Interviewer: The target is a NUDIX domain-containing protein from Paracholeplasma, possibly just one domain of it: MSNYIKDIRAIVGNTPIRSVSTGIIVEYDNQILLQHRSDTNDYGTPGGNVELDEKVIEAARRELFEETGIQVKNLELFGIYSGESQITIYPNGDITYYVVIVLYTKLSEKPILIKDEESHGLDFYGKNQLPKPLKPTDIAWIDAWVKGNFDIKVD

The starting design is a 65-residue minibinder: SDARDEQYFNILAHAFEMLDKAISDFRNGGGGARKEAFENMVKTLKFIKRVLEPFKKDYEAELRQ

This is the structural model for those sequences.
């Protein structure tokens, strides 16, 4: 839960805002880590909002640990995603335009996974065995990973 | 196994660091910051409990071998 977004909403109401979040591609044995989210009933990468006093890397490490139990030292930039595909419209009328900084890590050992209470599942999936549906905001970087495209994208 | 136990120990150690920080934030904070620190304490304790569940299952499975 992001306290920054809650705080800014108390000031600006439903006025559209811009925020920064992270997504993390975690690879193990040629598979990608995806959460089956219970709230949206779709599959996406771990990640979440960057708080006011956090660096992007700190937020990514925190969100990854909190959602999966995975601790990583090395996270590399995979891409930056924004625009129409990164707009969230909430049921209460709130609109947030995200800039999503997507980071990448490759694990050499199988991690113990600690599933979040808010998810139906947490597992690694092969490129030909991706679950459906994928979270719409995450399709762009999941697809890039499937295609082996590691050229840093600024979209 | 020793490698899997060490993974669990590392996860717990990090979670305890997060709990210590939340307690410190609670002691030093006021108003909204204090409320948020308390919520983080509860969240971290719930996370620790979730770590212990699979750890217990792994430990019990090893005893049956």
């Amino acid at each position: 839960m992001s306290n920054y977004i809650k705080d800014i909403r108390a000031i600006v109401g439903n006025t559209p805002i811009r925020s920064v979040s992270t997504g993390i591609i975690v690879e193990y044995d040629n598979q990608i880590l995806l959460q089956h989210r219970s709230d949206t009933n779709d599959y996406g990468t771990p990640g979440g909002n960057v708080e006011l006093d956090e660096k992007v890397i700190e937020a990514a490490r925190r969100e990854l640990f909190e959602e999966t139990g995975i601790q990583v030292k090395n996270l590399e930039l995979f891409g930056i995603y924004s625009g129409e595909s990164q707009i969230t419209i909430y049921p209460n009328g709130d609109i947030t335009y995200y800039v999503v900084i997507v980071l990448y890590t490759k694990l050499s050992e199988k991690p113990i996974l600690i599933k979040d209470e808010e998810s139906h599942g947490l597992d690694f999936y092969g490129k030909n065995q991706l679950p459906k549906p994928l979270k719409p905001t995450d399709i762009a970087w999941i697809d890039a990973w499937v295609k082996g495209n590691f050229d840093i994208k600024v979209d | 196994s020793d490698a899997r136990d060490e993974q669990y120990f590392n996860i717990l150690a990090h979670a305890f660091e997060m709990l210590d920080k939340a307690i410190s934030d609670f002691r030093n904070g006021g108003g909204g910051a204090r409320k948020e620190a308390f919520e983080n304490m509860v969240k971290t304790l719930k996370f620790i409990k979730r770590v212990l569940e699979p750890f217990k299952k792994d430990y019990e499975a090893e005893l049956r071998q």

Where do they meet?

Designer: The binder's two helices meet a patch of target helix and loop. Binder Ile11, His14, Met18 and Phe47 gather around target Phe65, while other side chains lie along the target loop from Ile112 to Glu117. All structures and binding effects here are computed, not measured.

Interviewer: What happens with Phe47→Leu and Arg50→His, both in the binder's second helix?

Designer: The variant is predicted to bind far worse. Originally, Phe47 rests against target Phe65 and Ile114, while Arg50 hydrogen-bonds to the backbone of target Lys115 and lies against Glu117. With both shortened, no reliable bound arrangement emerges, and neither mutation can be singled out.

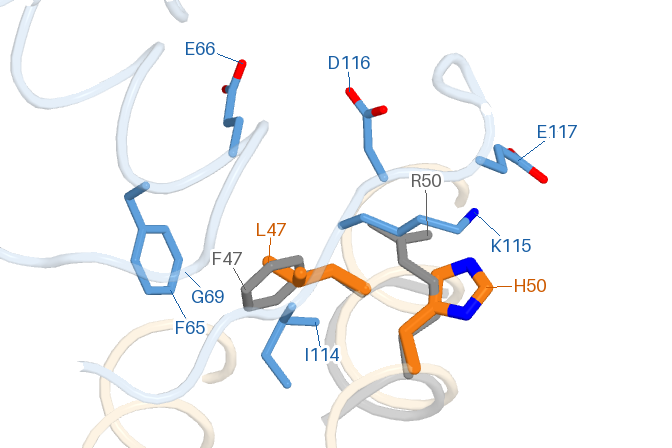
Phe47→Leu and Arg50→His near target Phe65, Ile114, Lys115 and Glu117, with old side chains gray, new ones orange and target residues blue. Only one of the repeated predictions is pictured each time, with dashes for its possible hydrogen bonds; some don't hold up in repeat predictions, and the text doesn't count them.

Interviewer: And Arg4→Gly, in the first helix?

Designer: Predicted binding is worse. Arg4 leans on target Ile112, which glycine hardly reaches. The lost packing may matter, as may glycine's tendency to loosen a helix.

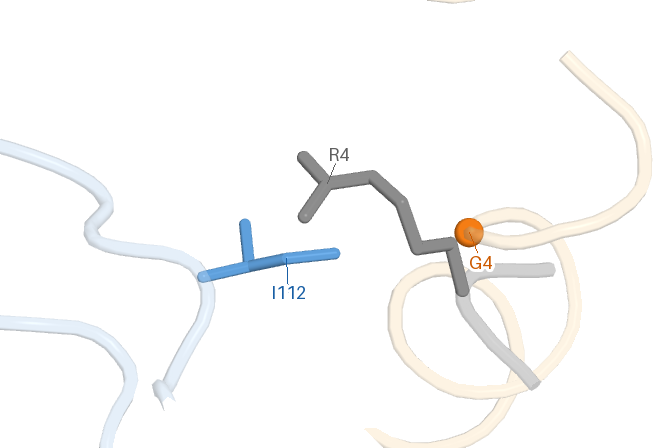
Arg4→Gly beside target Ile112.

Interviewer: How about Glu39→Tyr with Arg50→Asn?

Designer: This pair is predicted to bind worse. Neither residue at binder position 39 makes lasting contact with the target. Asn50 only grazes the loop and loses arginine's hydrogen bond to target Lys115. That seems the likelier cause, although binder Phe47 gains contact with target Gly69.

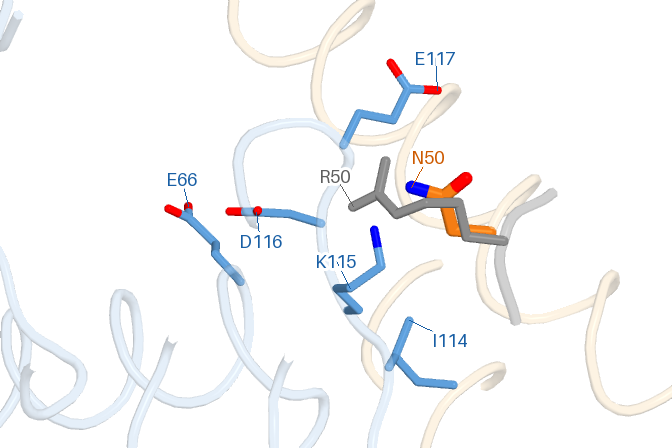
Arg50→Asn near target Ile114, Lys115 and Glu117.

Interviewer: What about Arg50→Lys with Val51→Leu?

Designer: The prediction is far worse binding. Val51 normally sits against target Ile114, beside Arg50's hold on the same loop. Both substitutions look mild, but the variant has no dependable placement on the target, so there are no new contacts to interpret.

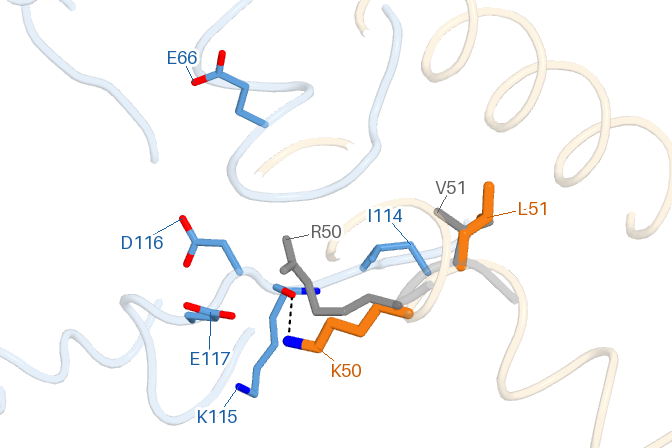
Arg50→Lys and Val51→Leu near target Ile114, Lys115 and Glu117.

Interviewer: What does Glu36→Asp do in the second helix?

Designer: It is predicted to bind about the same. Glu36 hydrogen-bonds to target Asn3, whereas Asp36 sits near the like charge of target Asp7. Binder Glu39 meanwhile forms a salt bridge with target Lys6, perhaps compensating. The starting design remains the best so far.

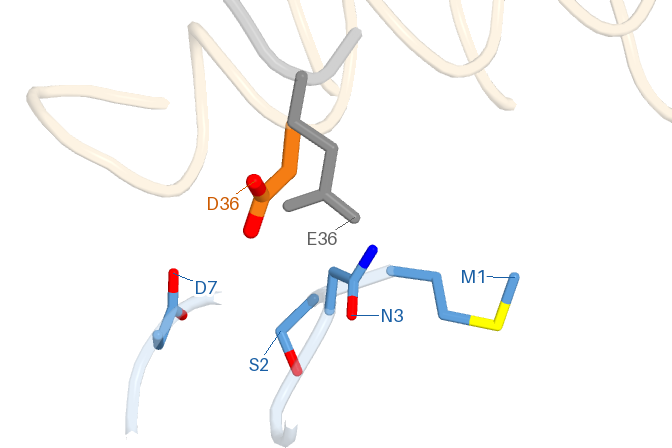
Glu36→Asp near target Asn3 and Asp7.

Interviewer: And Arg50→Lys alone?

Designer: That variant is predicted to bind worse. Lysine keeps the hydrogen bond to the target's Lys115 backbone and touches Ile114 and Glu117, so the contacts don't explain the drop. Arginine's broad, flat tip may suit this loop better. The drop was larger with Val51→Leu included, suggesting that leucine adds a cost of its own.

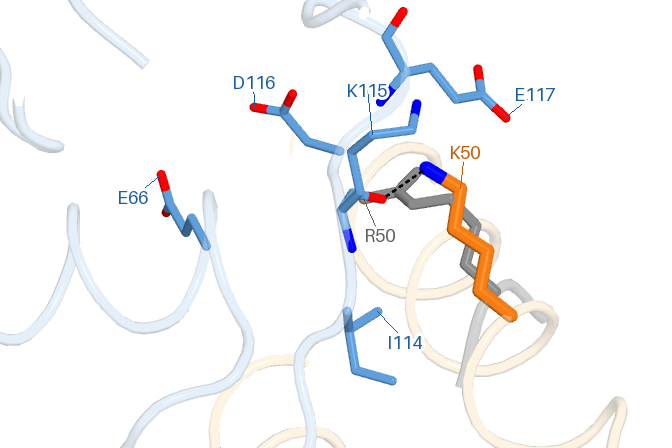
Arg50→Lys near target Ile114, Lys115 and Glu117.

Interviewer: Further along that helix, what about Pro54→Asn?

Designer: It is predicted to bind better, and becomes the best design so far. Proline only brushes target Ile114, while asparagine settles against it. Asparagine also restores the backbone NH that proline lacks, which may help the helix sit against the loop.

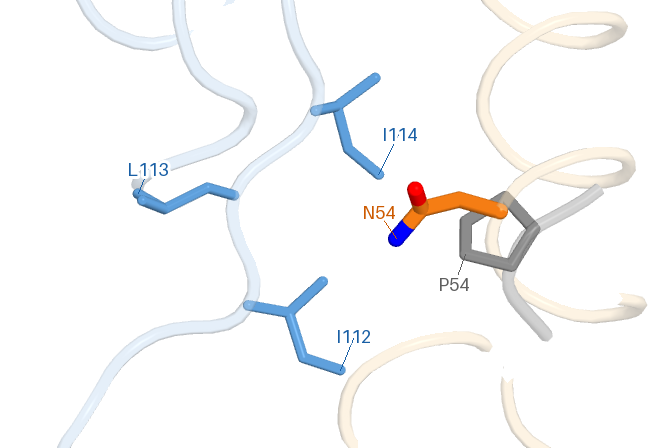
Pro54→Asn beside target Ile112, Leu113 and Ile114.

Interviewer: With Asn54 carried forward, what do Asn40→Asp and Phe47→Gln do?

Designer: Together they are predicted to bind worse. Asp40 hydrogen-bonds to the backbone of target Met1, which Asn40 scarcely reached. Gln47 still touches target Phe65 and hydrogen-bonds to its backbone, but loses Ile114. The new polar contacts probably cannot replace an aromatic ring spanning those hydrophobic side chains.

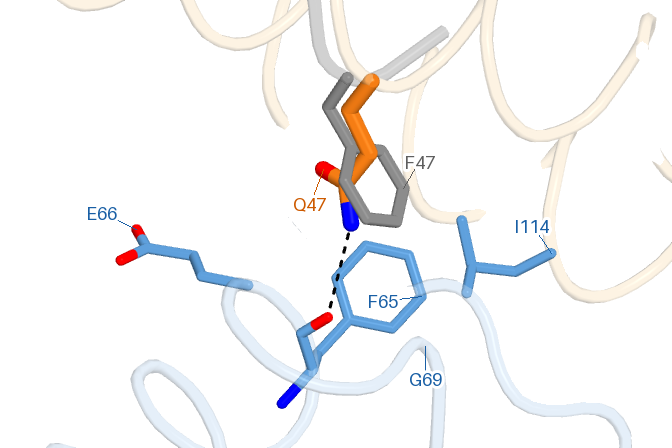
Phe47→Gln near target Phe65 and Ile114.

Interviewer: What about His14→Lys in the first helix, with Asn54→Gln?

Designer: Predicted binding is essentially unchanged, so neither is kept. Lys14 lies against target Phe65 and Gln71, as histidine did. Gln54 trades packing on target Ile114 for a hydrogen bond to the Leu113 backbone. Both positions seem to allow some variation.

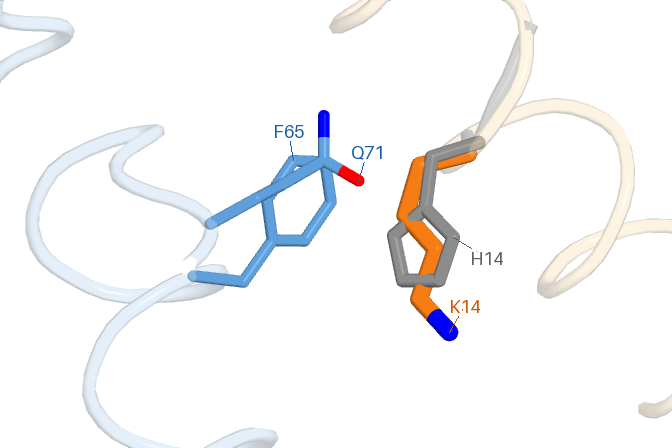
His14→Lys beside target Phe65 and Gln71.

Interviewer: And Lys43→Glu with Phe47→Asn?

Designer: This variant is predicted to bind far worse, and it docks differently. The charge reversal removes Lys43's salt bridge with target Glu66, and Glu43 ends up against target Gln71. Asn47 touches target Phe65 and hydrogen-bonds to Gln71, but leaves Ile114. Either loss could dislodge the helix.

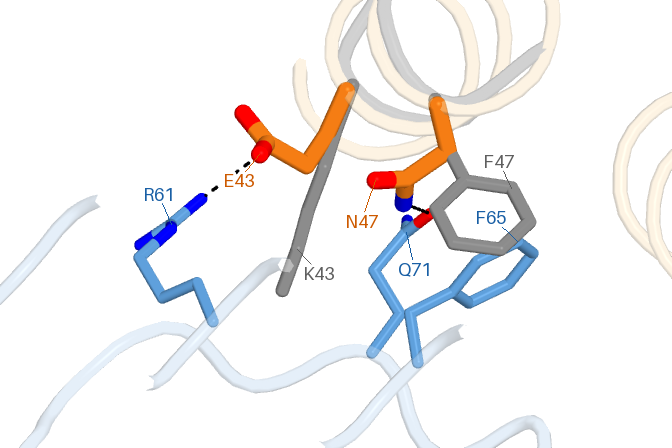
Lys43→Glu and Phe47→Asn near target Arg61, Phe65 and Gln71, with the old binder laid onto the new pose.

Interviewer: How do Met18→Arg and Glu36→Phe fare, one in each helix?

Designer: They leave predicted binding about level and are not kept. Arg18 preserves methionine's contact with target Phe65 and adds a salt bridge with Glu66. Glu36, which in the best design so far rests on target Met1 and Ser2, gives way to a ring against Asn3 and Asp7. Added contacts need not bring a net gain.

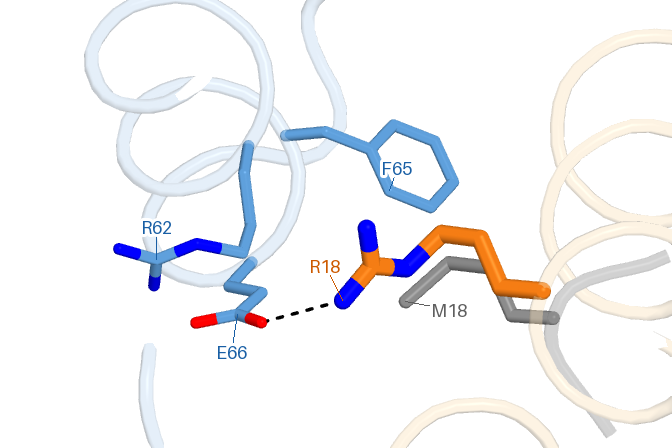
Met18→Arg near target Arg62, Phe65 and Glu66.

Interviewer: What about Asn40→Met with Arg50→Met?

Designer: The pair is predicted to bind worse. Met40 makes fuller contact with target Met1 than asparagine did. Met50 lies along target Asp116 and Glu117, but has neither a positive charge for these acids nor a side-chain donor for the Lys115 backbone, which plausibly explains the decline.

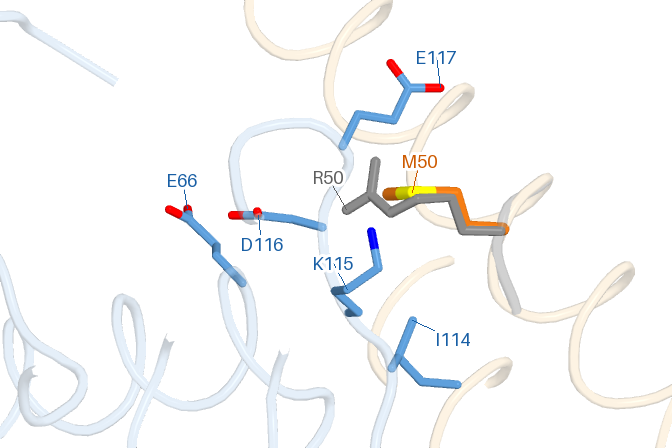
Arg50→Met near target Lys115, Asp116 and Glu117.

Interviewer: And Glu36→Tyr with Asn40→Asp?

Designer: This variant is predicted to bind better, making it the best design so far. Tyr36 moves from glutamate's place by target Met1 and Ser2 to cover Asn3, Lys6 and Asp7, hydrogen-bonding to Asp7. Binder Lys35 and Glu39 gain salt bridges with target Asp7 and Lys6, respectively. Asp40 has no persistent contact, so tyrosine looks the likelier contributor, though it isn't isolated.

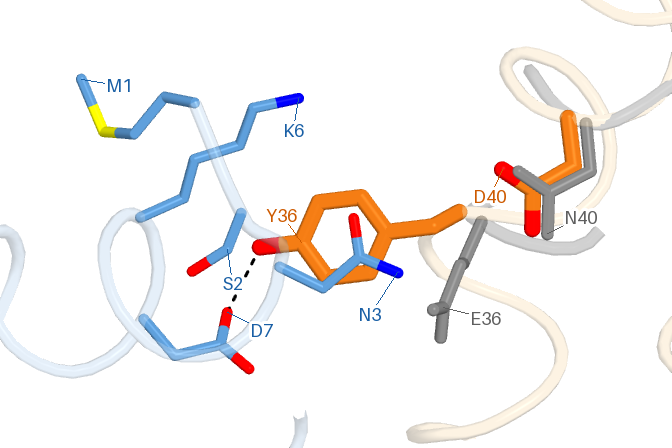
Glu36→Tyr and Asn40→Asp near target Met1, Asn3, Lys6 and Asp7.

Interviewer: Building on that, what do Phe47→Val and Asn54→Leu do?

Designer: Binding is predicted to be far worse. Here Phe47 spans target Phe65, Gly69 and Ile114, but valine reaches only Phe65. Leu54 keeps contact with target Ile114 but loses the hydrogen bond that Asn54 makes to the Leu113 backbone in this design. Hydrophobic character alone seems insufficient at these positions.

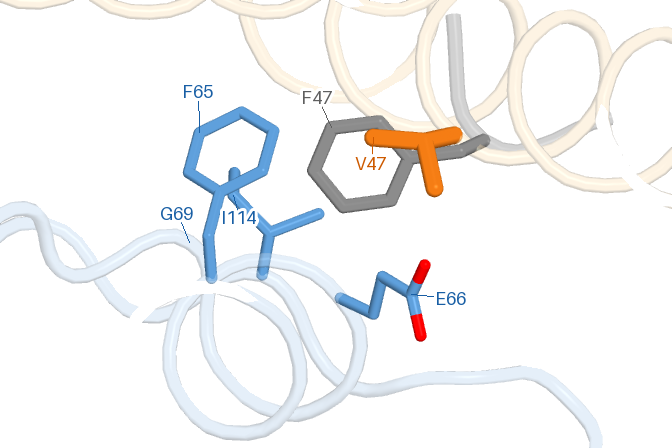
Phe47→Val near target Phe65, Gly69 and Ile114.

Interviewer: What about Glu39→Ala?

Designer: Predicted binding stays about the same, and Glu39 is retained. Alanine gives up the salt bridge with target Lys6, while binder Tyr36 gains a hydrogen bond to the target's Asn3 backbone. The bridge appears dispensable, perhaps because water competes for both charges.

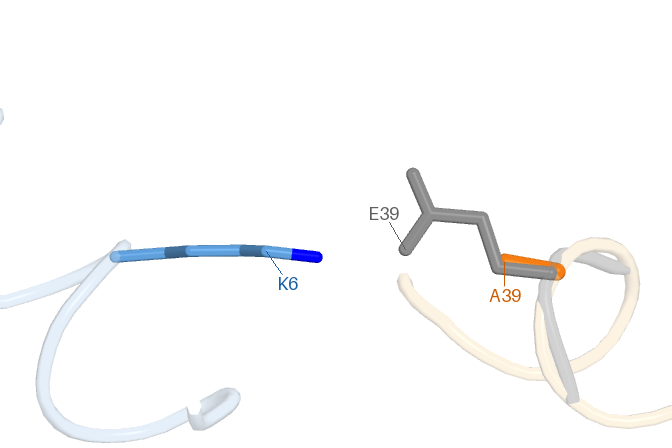
Glu39→Ala beside target Lys6.

Interviewer: And Lys35→Ser with Tyr36→Phe?

Designer: That combination is predicted to bind worse. Ser35 loses lysine's salt bridge with target Asp7. Phe36 spreads across target Met1, Ser2, Asn3, Lys6 and Asp7, but lacks the hydroxyl that bonded to Asp7. Polar pairing with that aspartate seems valuable, though the two losses can't be separated.

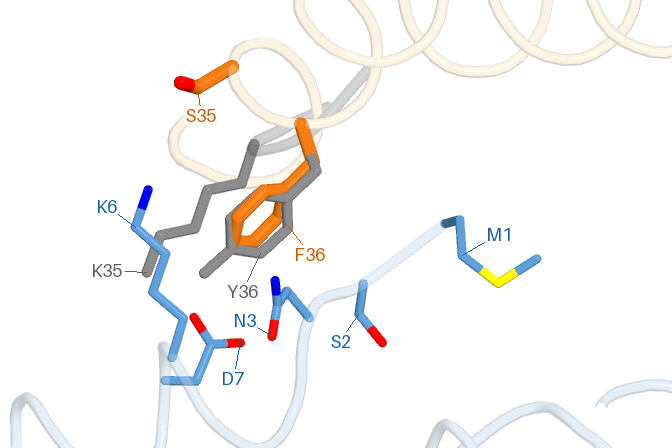
Lys35→Ser and Tyr36→Phe near target Asn3, Lys6 and Asp7.

Interviewer: What happens with Asn10→Ala in the first helix and Val51→Ala in the second?

Designer: The variant is predicted to bind better, and both mutations are kept. Ala10 preserves the hydrogen bond to target Gln71, which uses the binder's backbone, and Ala51 still touches target Ile114. Binder Ile11 now reaches Ile114 too, and binder Asp25 and Asp40 hydrogen-bond to the target's Met1 backbone, although binder Arg4 leaves target Ile112. Smaller, helix-favoring side chains may let the binder settle closer, but neither mutation can take the credit alone.

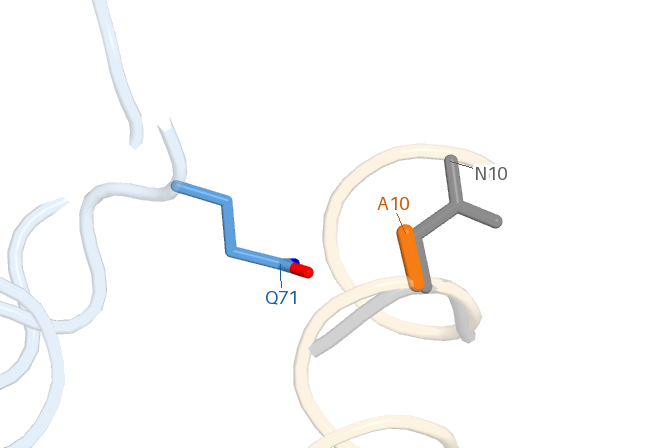
Asn10→Ala beside target Gln71.

Interviewer: Which design is best overall?

Designer: That last variant, carrying Asn10→Ala, Glu36→Tyr, Asn40→Asp, Val51→Ala and Pro54→Asn. It is predicted to bind far better than the starting design, with a confidently modelled interface.

Its sequence is: SDARDEQYFAILAHAFEMLDKAISDFRNGGGGARKYAFEDMVKTLKFIKRALENFKKDYEAELRQ

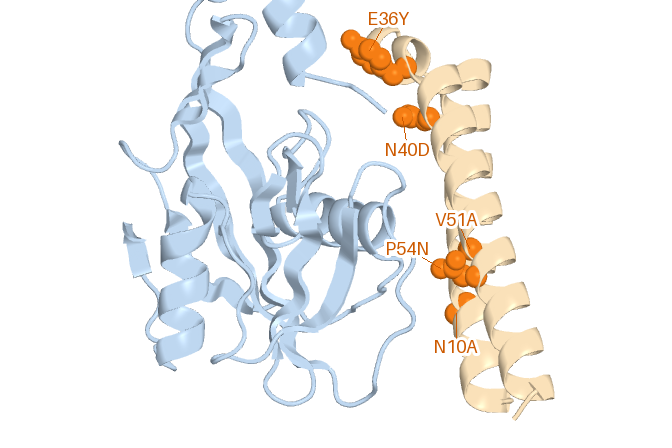
The whole final complex, with the target pale blue, the binder pale orange and side chains that differ from the start as orange spheres.

Interviewer: So what does this target want from a binder?

Designer: The predictions favor a hydrophobic center over target Phe65 and Ile114, with binder Ile11 and Phe47 spanning both, and His14, Ala15 and Met18 adjoining Phe65. Every variant with a smaller or polar residue at binder position 47 is predicted to bind worse, though each carries a second mutation.

Along the target loop, they favor Arg50, which bonds to the Lys115 backbone and, in the final design, pairs with Glu117. Even lysine falls short there. Binder position 51 appears to suit a small side chain, and position 54 a polar amide that can reach the target's Leu113 backbone.

At the edges, they favor binder Lys43 opposite target Glu66, and Lys35 and Tyr36 as polar partners for target Asp7, while the binder's Glu39 salt bridge is optional. They argue against glycine at binder position 4 and proline at 54 and, less firmly, against leucine at 51 or a negative charge at 43.